User: What surface does this minibinder cover on its target, a UPF0175 family protein?

Target: MSYSLKFKYEACIYFIVFNIIFLIQELHMGKTLTTRLPDEMAEKIEEIAKIEKLDKSSIIRRLLDKGIVRWKEEFALKLYQNGEISLGKAAEISSLSIWEFLDKLAEKKIPLNYNIENLKNDLETAKKL

Starting binder: NSRLEQYILVDLLLIIMQAPGASEEERREVRAEFEYLYNKYKDSVNSPEVKEGFELVEEFLNQ

Folding the sequences together gives this model.
Amino acid sequence: MSYSLKFKYEACIYFIVFNIIFLIQELHMGKTLTTRLPDEMAEKIEEIAKIEKLDKSSIIRRLLDKGIVRWKEEFALKLYQNGEISLGKAAEISSLSIWEFLDKLAEKKIPLNYNIENLKNDLETAKKL
Amino acid sequence: NSRLEQYILVDLLLIIMQAPGASEEERREVRAEFEYLYNKYKDSVNSPEVKEGFELVEEFLNQ
């Protein structure tokens, strides 16, 4: 390989690597949220981190993510049970398929009351899309 | 409604939800799914609501 070709190859690699590093730094731009935790909660987080062999920040992020997922599911179930949203909207809010949402209804013993009037209303909504 | 009837109506809802923004090929697939569902239940489920549901969705898909 000639020196001219090798130099062009190395310069190309440095350019690619530099741009990848820059993109990785932009992808790590999160937001900082601060809260004071009760001592007992902080101790439980430390115990979980020790068991999982992960740092506390990783445990906190994982627990918050699971908590947000659960909150969206519970929120959609509550709105659906109260008759405030359709079955399709509840699935959308919860980020579940309709069948997964039906499984959640069954788990919580919330009756599915899907009838022809519900279908007519959902059909009118779909026509507007 | 029986549980089966409710689930058939939910299957019709799933068909409705696939149609908006669908490509021509995707619309053909949705129609095939509708026909499969109809043929599966037309002779085994004698429910006025289910029959009305199929009619409404067929009309929607033909628009």

Reply: It covers a largely hydrophobic surface of helices and loops. Binder helix 1 lies across target Leu87, Ile98, Trp99 and the loop around Tyr114, while helix 3 meets the target stretch from Ile116 to Lys127. Throughout, residues numbered 87 or higher are the target's, and lower numbers are the binder's. All structures and outcomes here are predictions, with no affinity measurements behind them.

User: How does the first trial, p.Gly53Ala with p.Phe60Tyr, fare?

Reply: Computed binding stays about level, so the starting sequence remains the working design. Both changes lie in helix 3. Alanine, like glycine, only grazes target Ile116 and Leu119. Tyrosine keeps the phenylalanine's contacts with Leu123 and Lys127 but loses Ala126, suggesting that either aromatic ring can cover this patch.

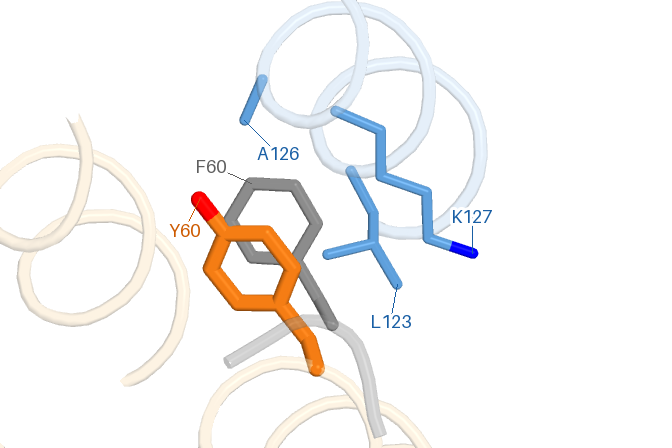
The change p.Phe60Tyr, with the old side chain gray, the new one orange and target Leu123, Ala126 and Lys127 blue. Throughout, dashed lines are the polar contacts of just the one model drawn; the text follows the consensus of the predictions, so the two can differ.

User: What about p.Gln6Thr with p.Leu12Ile, in helix 1?

Reply: The pair comes out far behind in the prediction. Thr6 rests against target Leu112 and Tyr114 but lacks the glutamine's hydrogen bond to the Tyr114 backbone. Position 12 still meets Leu119, while binder Leu9 loses Ile116. Both new side chains branch close to the backbone, which helices tend to disfavor, though neither change can be blamed individually.

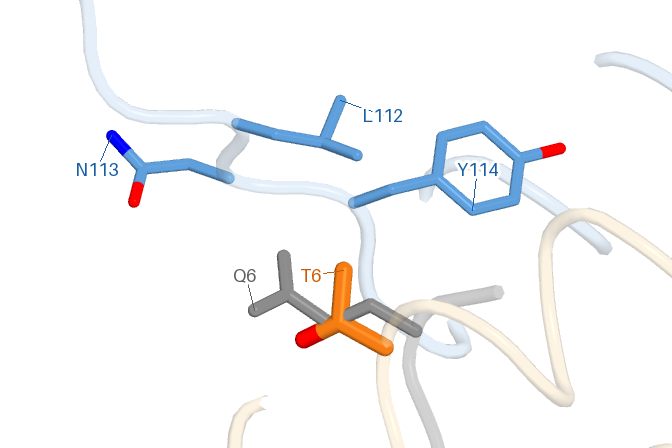
The change p.Gln6Thr beside target Leu112, Asn113 and Tyr114.

User: And p.Asp11Tyr with p.Leu12Tyr?

Reply: Computed binding goes down. Asp11 only brushes target Trp99, and its replacement finds no lasting partner. Tyr12 meets Leu119 just as leucine does. Elsewhere, binder Val10 gains Leu112 and Met17 gains Gly88, while Pro20 loses Leu129. The rings seem to add bulk to helix 1 without reaching new surface themselves.

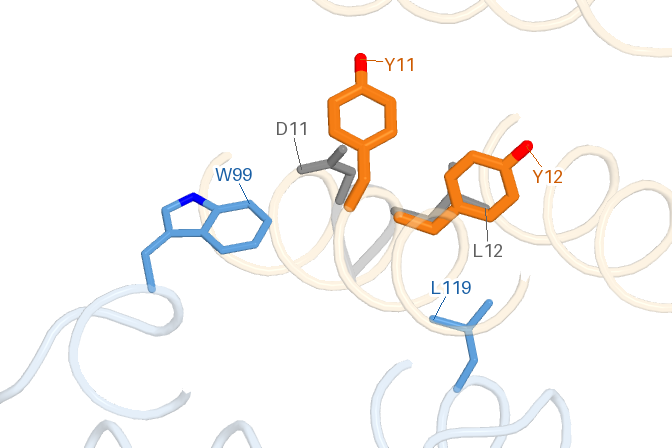
The changes p.Leu12Tyr and p.Asp11Tyr with target Trp99 and Leu119.

User: What does p.Met17Arg do?

Reply: It comes out ahead in the prediction and enters the working design. Both side chains reach from helix 1 to target Ile98, so the contacts don't explain the gain. Possibly arginine suits the edge of the site, with its carbon stem against the isoleucine and its charged tip in water.

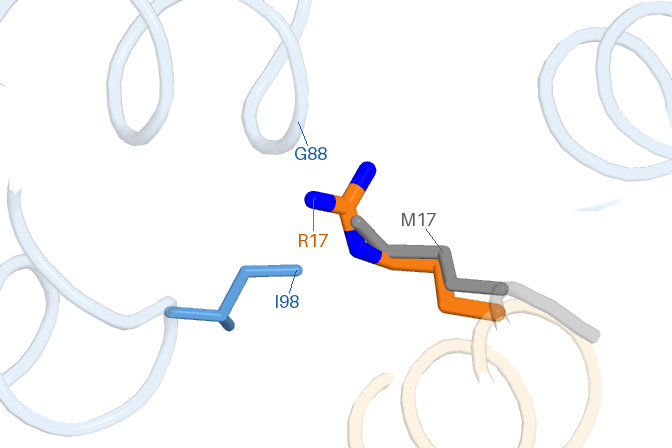
The change p.Met17Arg near target Gly88 and Ile98.

User: How does p.Asp11Ala compare with that design?

Reply: It is expected to reduce affinity sharply. Neither residue has a stable target contact here, although binder Val10, next along helix 1, loses its contact with Leu87. An indirect effect on how the helix sits is possible, but the size of the loss is unexplained.

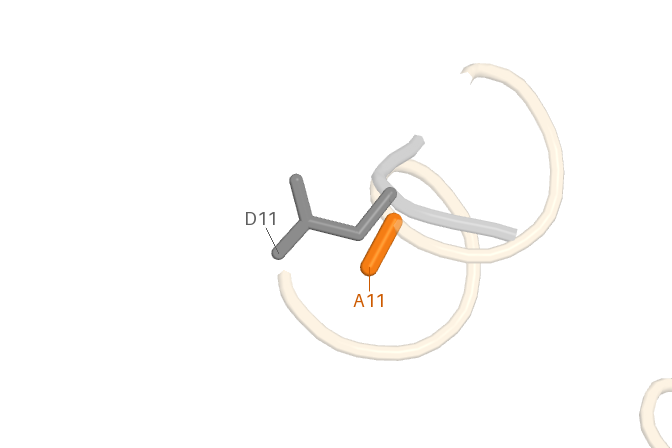
The change p.Asp11Ala, with no target residue near enough to draw.

User: What happens with p.Pro20Phe?

Reply: This trial falls behind in the prediction. In the loop after helix 1, proline touches target Leu129, whereas phenylalanine lies against Ala126 and Lys127. Meanwhile binder Leu13 loses Leu87 and Tyr114, and Ile16 loses Asp122. Accommodating the ring may disturb packing at the center of the interface.

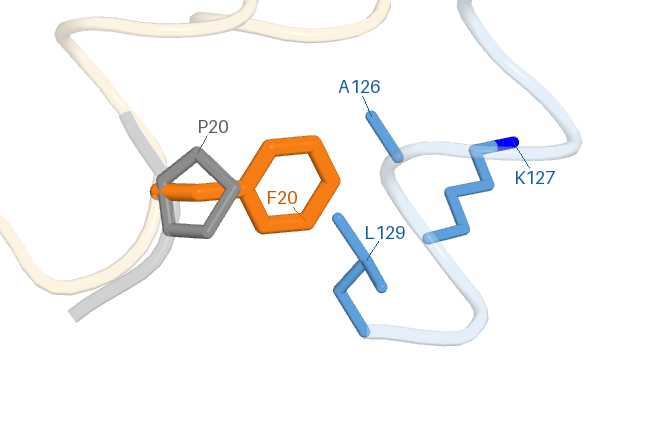
The change p.Pro20Phe with target Ala126, Lys127 and Leu129.

User: And p.Tyr7Phe?

Reply: Computed binding drops. Either ring on helix 1 contacts target Leu112, and the visible loss is elsewhere, between binder Leu13 and Ile98. The change removes only a hydroxyl, so that group appears useful, although no hydrogen bond to the target accounts for it.

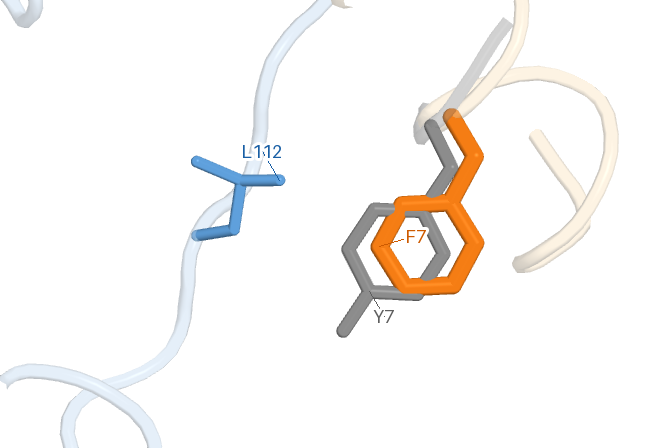
The change p.Tyr7Phe next to target Leu112.

User: What is the outcome for p.Gln6Met?

Reply: It comes out behind in the prediction, so glutamine stays. Gln6 hydrogen-bonds to the backbone of target Asn113 and Tyr114; methionine instead nestles against both residues and Leu112. Elsewhere, binder Arg17 gains a bond to the Gly88 backbone and Ile16 trades Asp122 for Leu119, but Tyr7 loses Leu112 and Val10 loses Leu87. In this setting, the new contacts apparently fail to repay the losses.

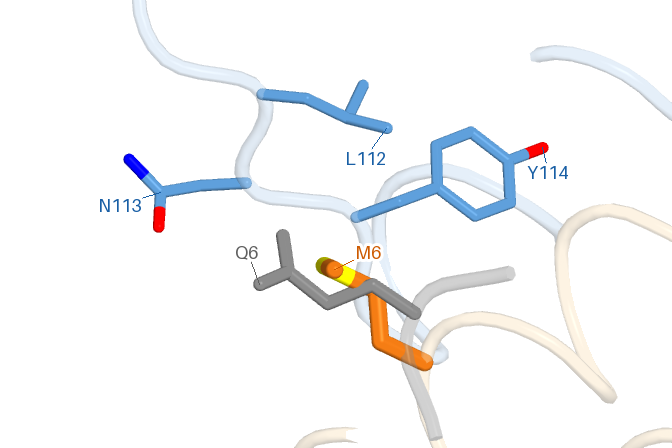
The change p.Gln6Met beside target Leu112, Asn113 and Tyr114.

User: How about p.Leu14Ser with p.Pro20Ala?

Reply: Together they are expected to enhance affinity, and both join Arg17 in the working design. Leu14 in helix 1 presses on target Ile98 and Trp99, which serine only skims, and Ala20 in the loop gives up Leu129. However, binder Asp11 now meets Trp99, Leu13 reaches Gly88, and Arg17 bonds to the Gly88 backbone, while Ile16 loses Asp122 and Phe60 loses Ala126. Smaller side chains may let the helix settle differently, but the credit belongs to the pair.

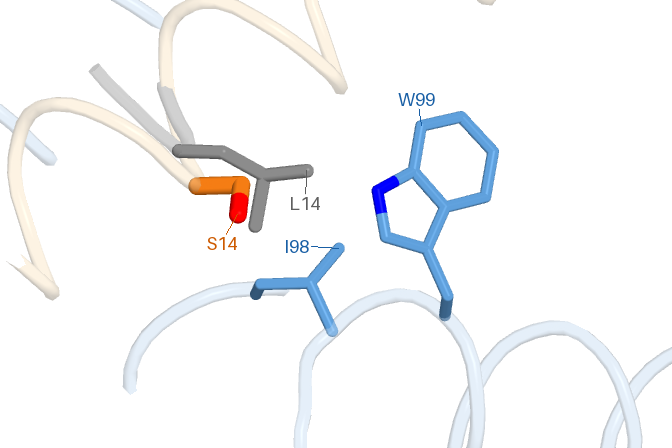
The change p.Leu14Ser with target Ile98 and Trp99.

User: What does p.Gln6Met do on this background?

Reply: Here computed binding goes up, and Met6 is carried forward. It exchanges glutamine's hydrogen bond to the target Tyr114 backbone for packing along Leu112, Asn113 and Tyr114, this time with no contacts lost elsewhere. The changes at 14 and 20 may allow methionine to fit without unsettling its neighbors. A change's value can depend on the rest of the sequence.

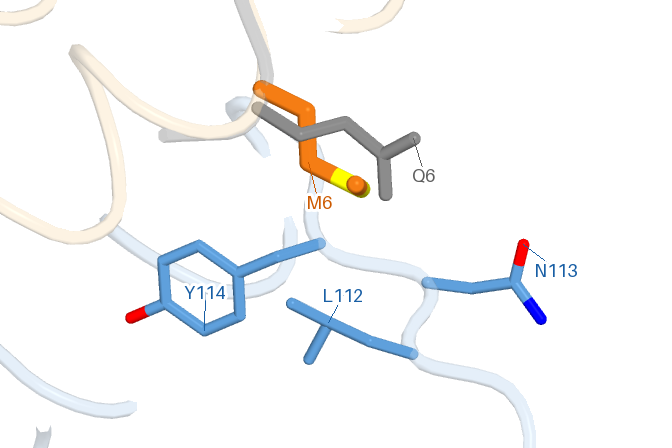
The change p.Gln6Met with target Leu112, Asn113 and Tyr114.

User: And p.Leu9Arg with p.Leu13Tyr?

Reply: The prediction puts this helix 1 pair far behind. Arg9 keeps leucine's contacts with target Tyr114, Asn115 and Ile116 and adds a bond to the Tyr114 backbone. Tyr13, however, loses Leu87, while binder Ser14 loses Ile98 and Arg17 loses both Ala91 and a bond to the Leu96 backbone. The larger ring may displace the helix, though the arginine could also contribute.

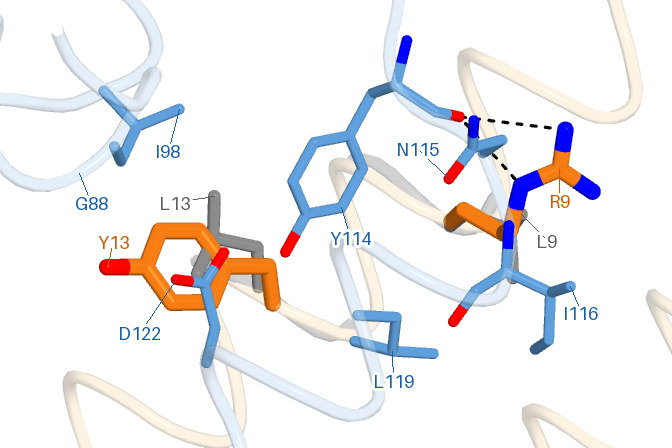
The changes p.Leu13Tyr and p.Leu9Arg among target residues including Ile98, Tyr114, Ile116 and Asp122.

User: What about p.Leu13Asp alone?

Reply: Computed binding goes down steeply. Leucine spans target Leu87, Gly88, Ile98, Tyr114 and Asp122, while aspartate keeps only the last two. It hydrogen-bonds to Tyr114 but brings a negative charge close to Asp122, and the same Ser14 and Arg17 contacts disappear. Charge repulsion and lost hydrophobic packing probably outweigh the new bond.

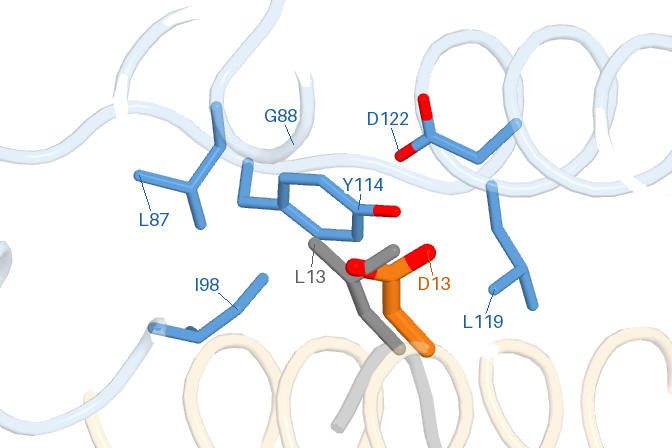
The change p.Leu13Asp among target residues including Leu87, Ile98, Tyr114 and Asp122.

User: How does p.Leu9Gln fare?

Reply: Predicted affinity is essentially unchanged, and the working design keeps leucine. Glutamine still lies against target Tyr114 and Ile116, though it misses Asn115, and binder Tyr7 loses Leu112. This position seems able to accept a polar side chain of similar size.

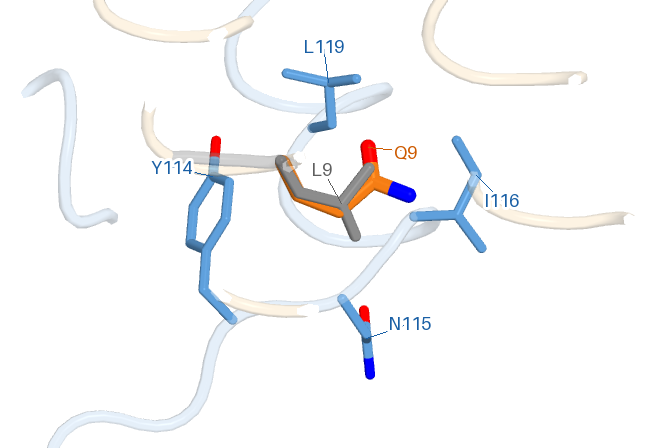
The change p.Leu9Gln near target Tyr114, Asn115, Ile116 and Leu119.

User: And p.Val10Thr?

Reply: It lands far behind in the prediction. Val10 in helix 1 sits among target Leu87, Trp99 and Tyr114. Threonine has nearly the same shape but replaces a methyl with a hydroxyl, which is probably costly in such nonpolar surroundings. The variant cannot be placed reliably on the target, so its contacts are unknown.

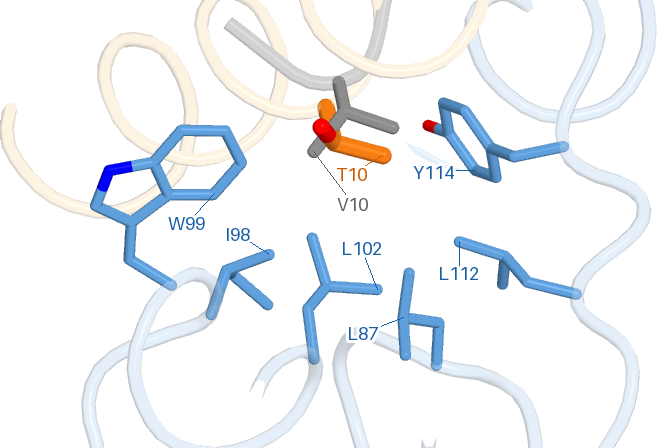
The change p.Val10Thr with target residues including Leu87, Trp99 and Tyr114.

User: What comes of p.Val10Tyr with p.Arg17Leu?

Reply: They are expected to reduce affinity greatly, and again the bound arrangement is uncertain. Tyrosine may be too large for valine's niche. Leucine replaces an arginine that touches target Ala91 and Ile98 and bonds to the Leu96 backbone, a bond that a hydrocarbon side chain cannot make. Either change or both could be responsible.

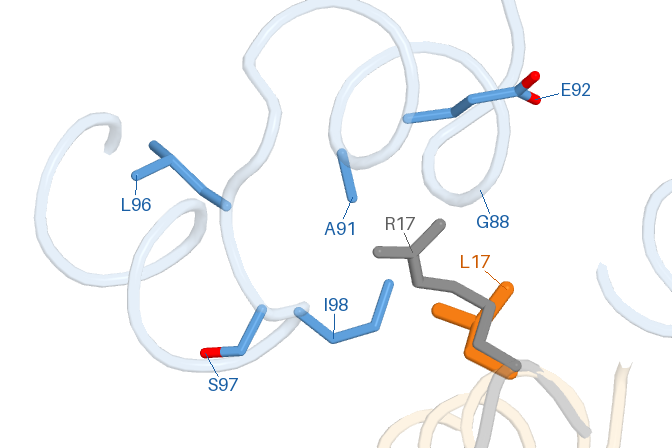
The change p.Arg17Leu, laid onto the earlier design's pose, near target residues including Ala91, Leu96 and Ile98.

User: What about p.Glu52Asp, in helix 3?

Reply: Computed binding holds about steady, and glutamate stays. The shorter aspartate still touches target Ile116 but loses the salt bridge to Lys120. That bridge seems to contribute little, as is common for charge pairs exposed to water.

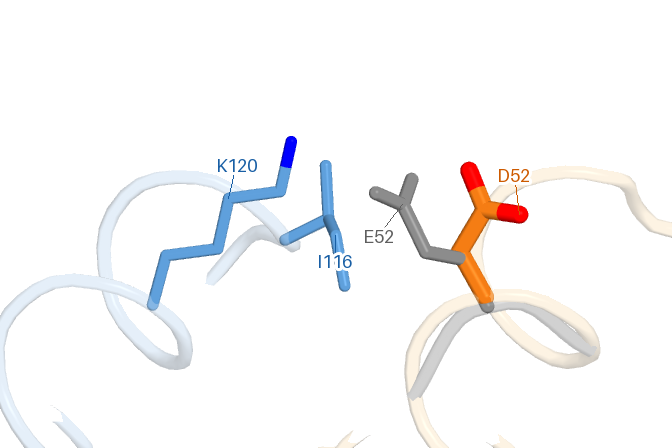
The change p.Glu52Asp beside target Ile116 and Lys120.

User: And p.Met6Leu?

Reply: The two are roughly tied in the prediction, so methionine remains. Leucine covers the same target residues, Leu112, Asn113 and Tyr114. Binder Arg3 gains a bond to the Leu112 backbone as Tyr7 loses contact with that residue. Either hydrophobic side chain appears to suit this loop.

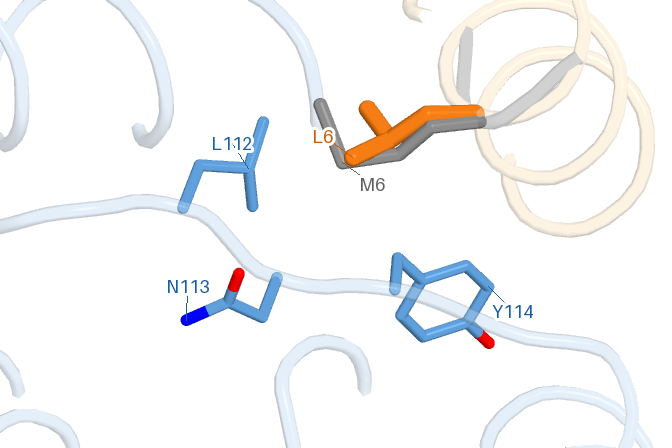
The change p.Met6Leu with target Leu112, Asn113 and Tyr114.

User: Which design is best overall?

Reply: The one carrying p.Gln6Met, p.Leu14Ser, p.Met17Arg and p.Pro20Ala. It comes out far ahead of the start in the prediction, with a confidently modelled interface.

Final binder: NSRLEMYILVDLLSIIRQAAGASEEERREVRAEFEYLYNKYKDSVNSPEVKEGFELVEEFLNQ

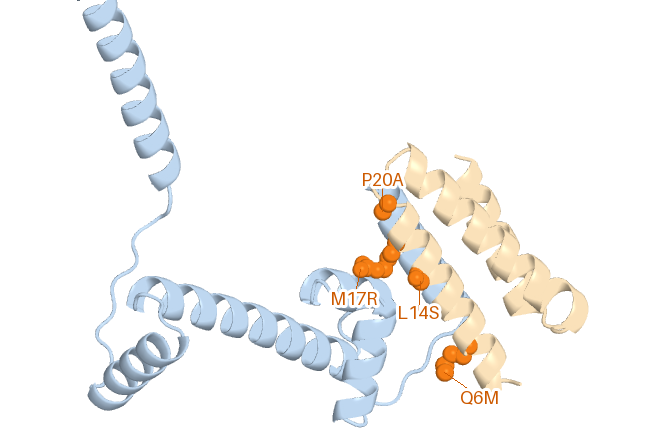
The whole final complex, with the target pale blue, the binder pale orange and side chains that differ from the start as orange spheres.

User: So what does this target want from a binder?

Reply: The predictions favor a helix with compact, nonpolar side chains at its center: Val10 against target Leu87, Trp99 and Tyr114, and Leu13 between Leu87, Ile98 and Tyr114. Around them, they favor Tyr7 over phenylalanine, Asp11 over alanine, and arginine at 17, where it can lie on Ile98 and reach the target backbone. Small residues at 14 and 20 are favored as a pair, and with those present, methionine or leucine suits position 6.

Binder Leu12 and Ile16 cover target Leu119, and helix 3 extends the interface to Lys127. There is some latitude in the modelled binding for glutamine at 9, aspartate at 52, and alanine at 53 together with tyrosine at 60.

The predictions argue against a polar group at 10, a negative charge at 13 near target Asp122, and phenylalanine at 20. Tyrosines at 10 through 13 also look unpromising, though each appears only alongside another change. At the center of this site, preserving hydrophobic fit seems to count for more than adding a hydrogen bond.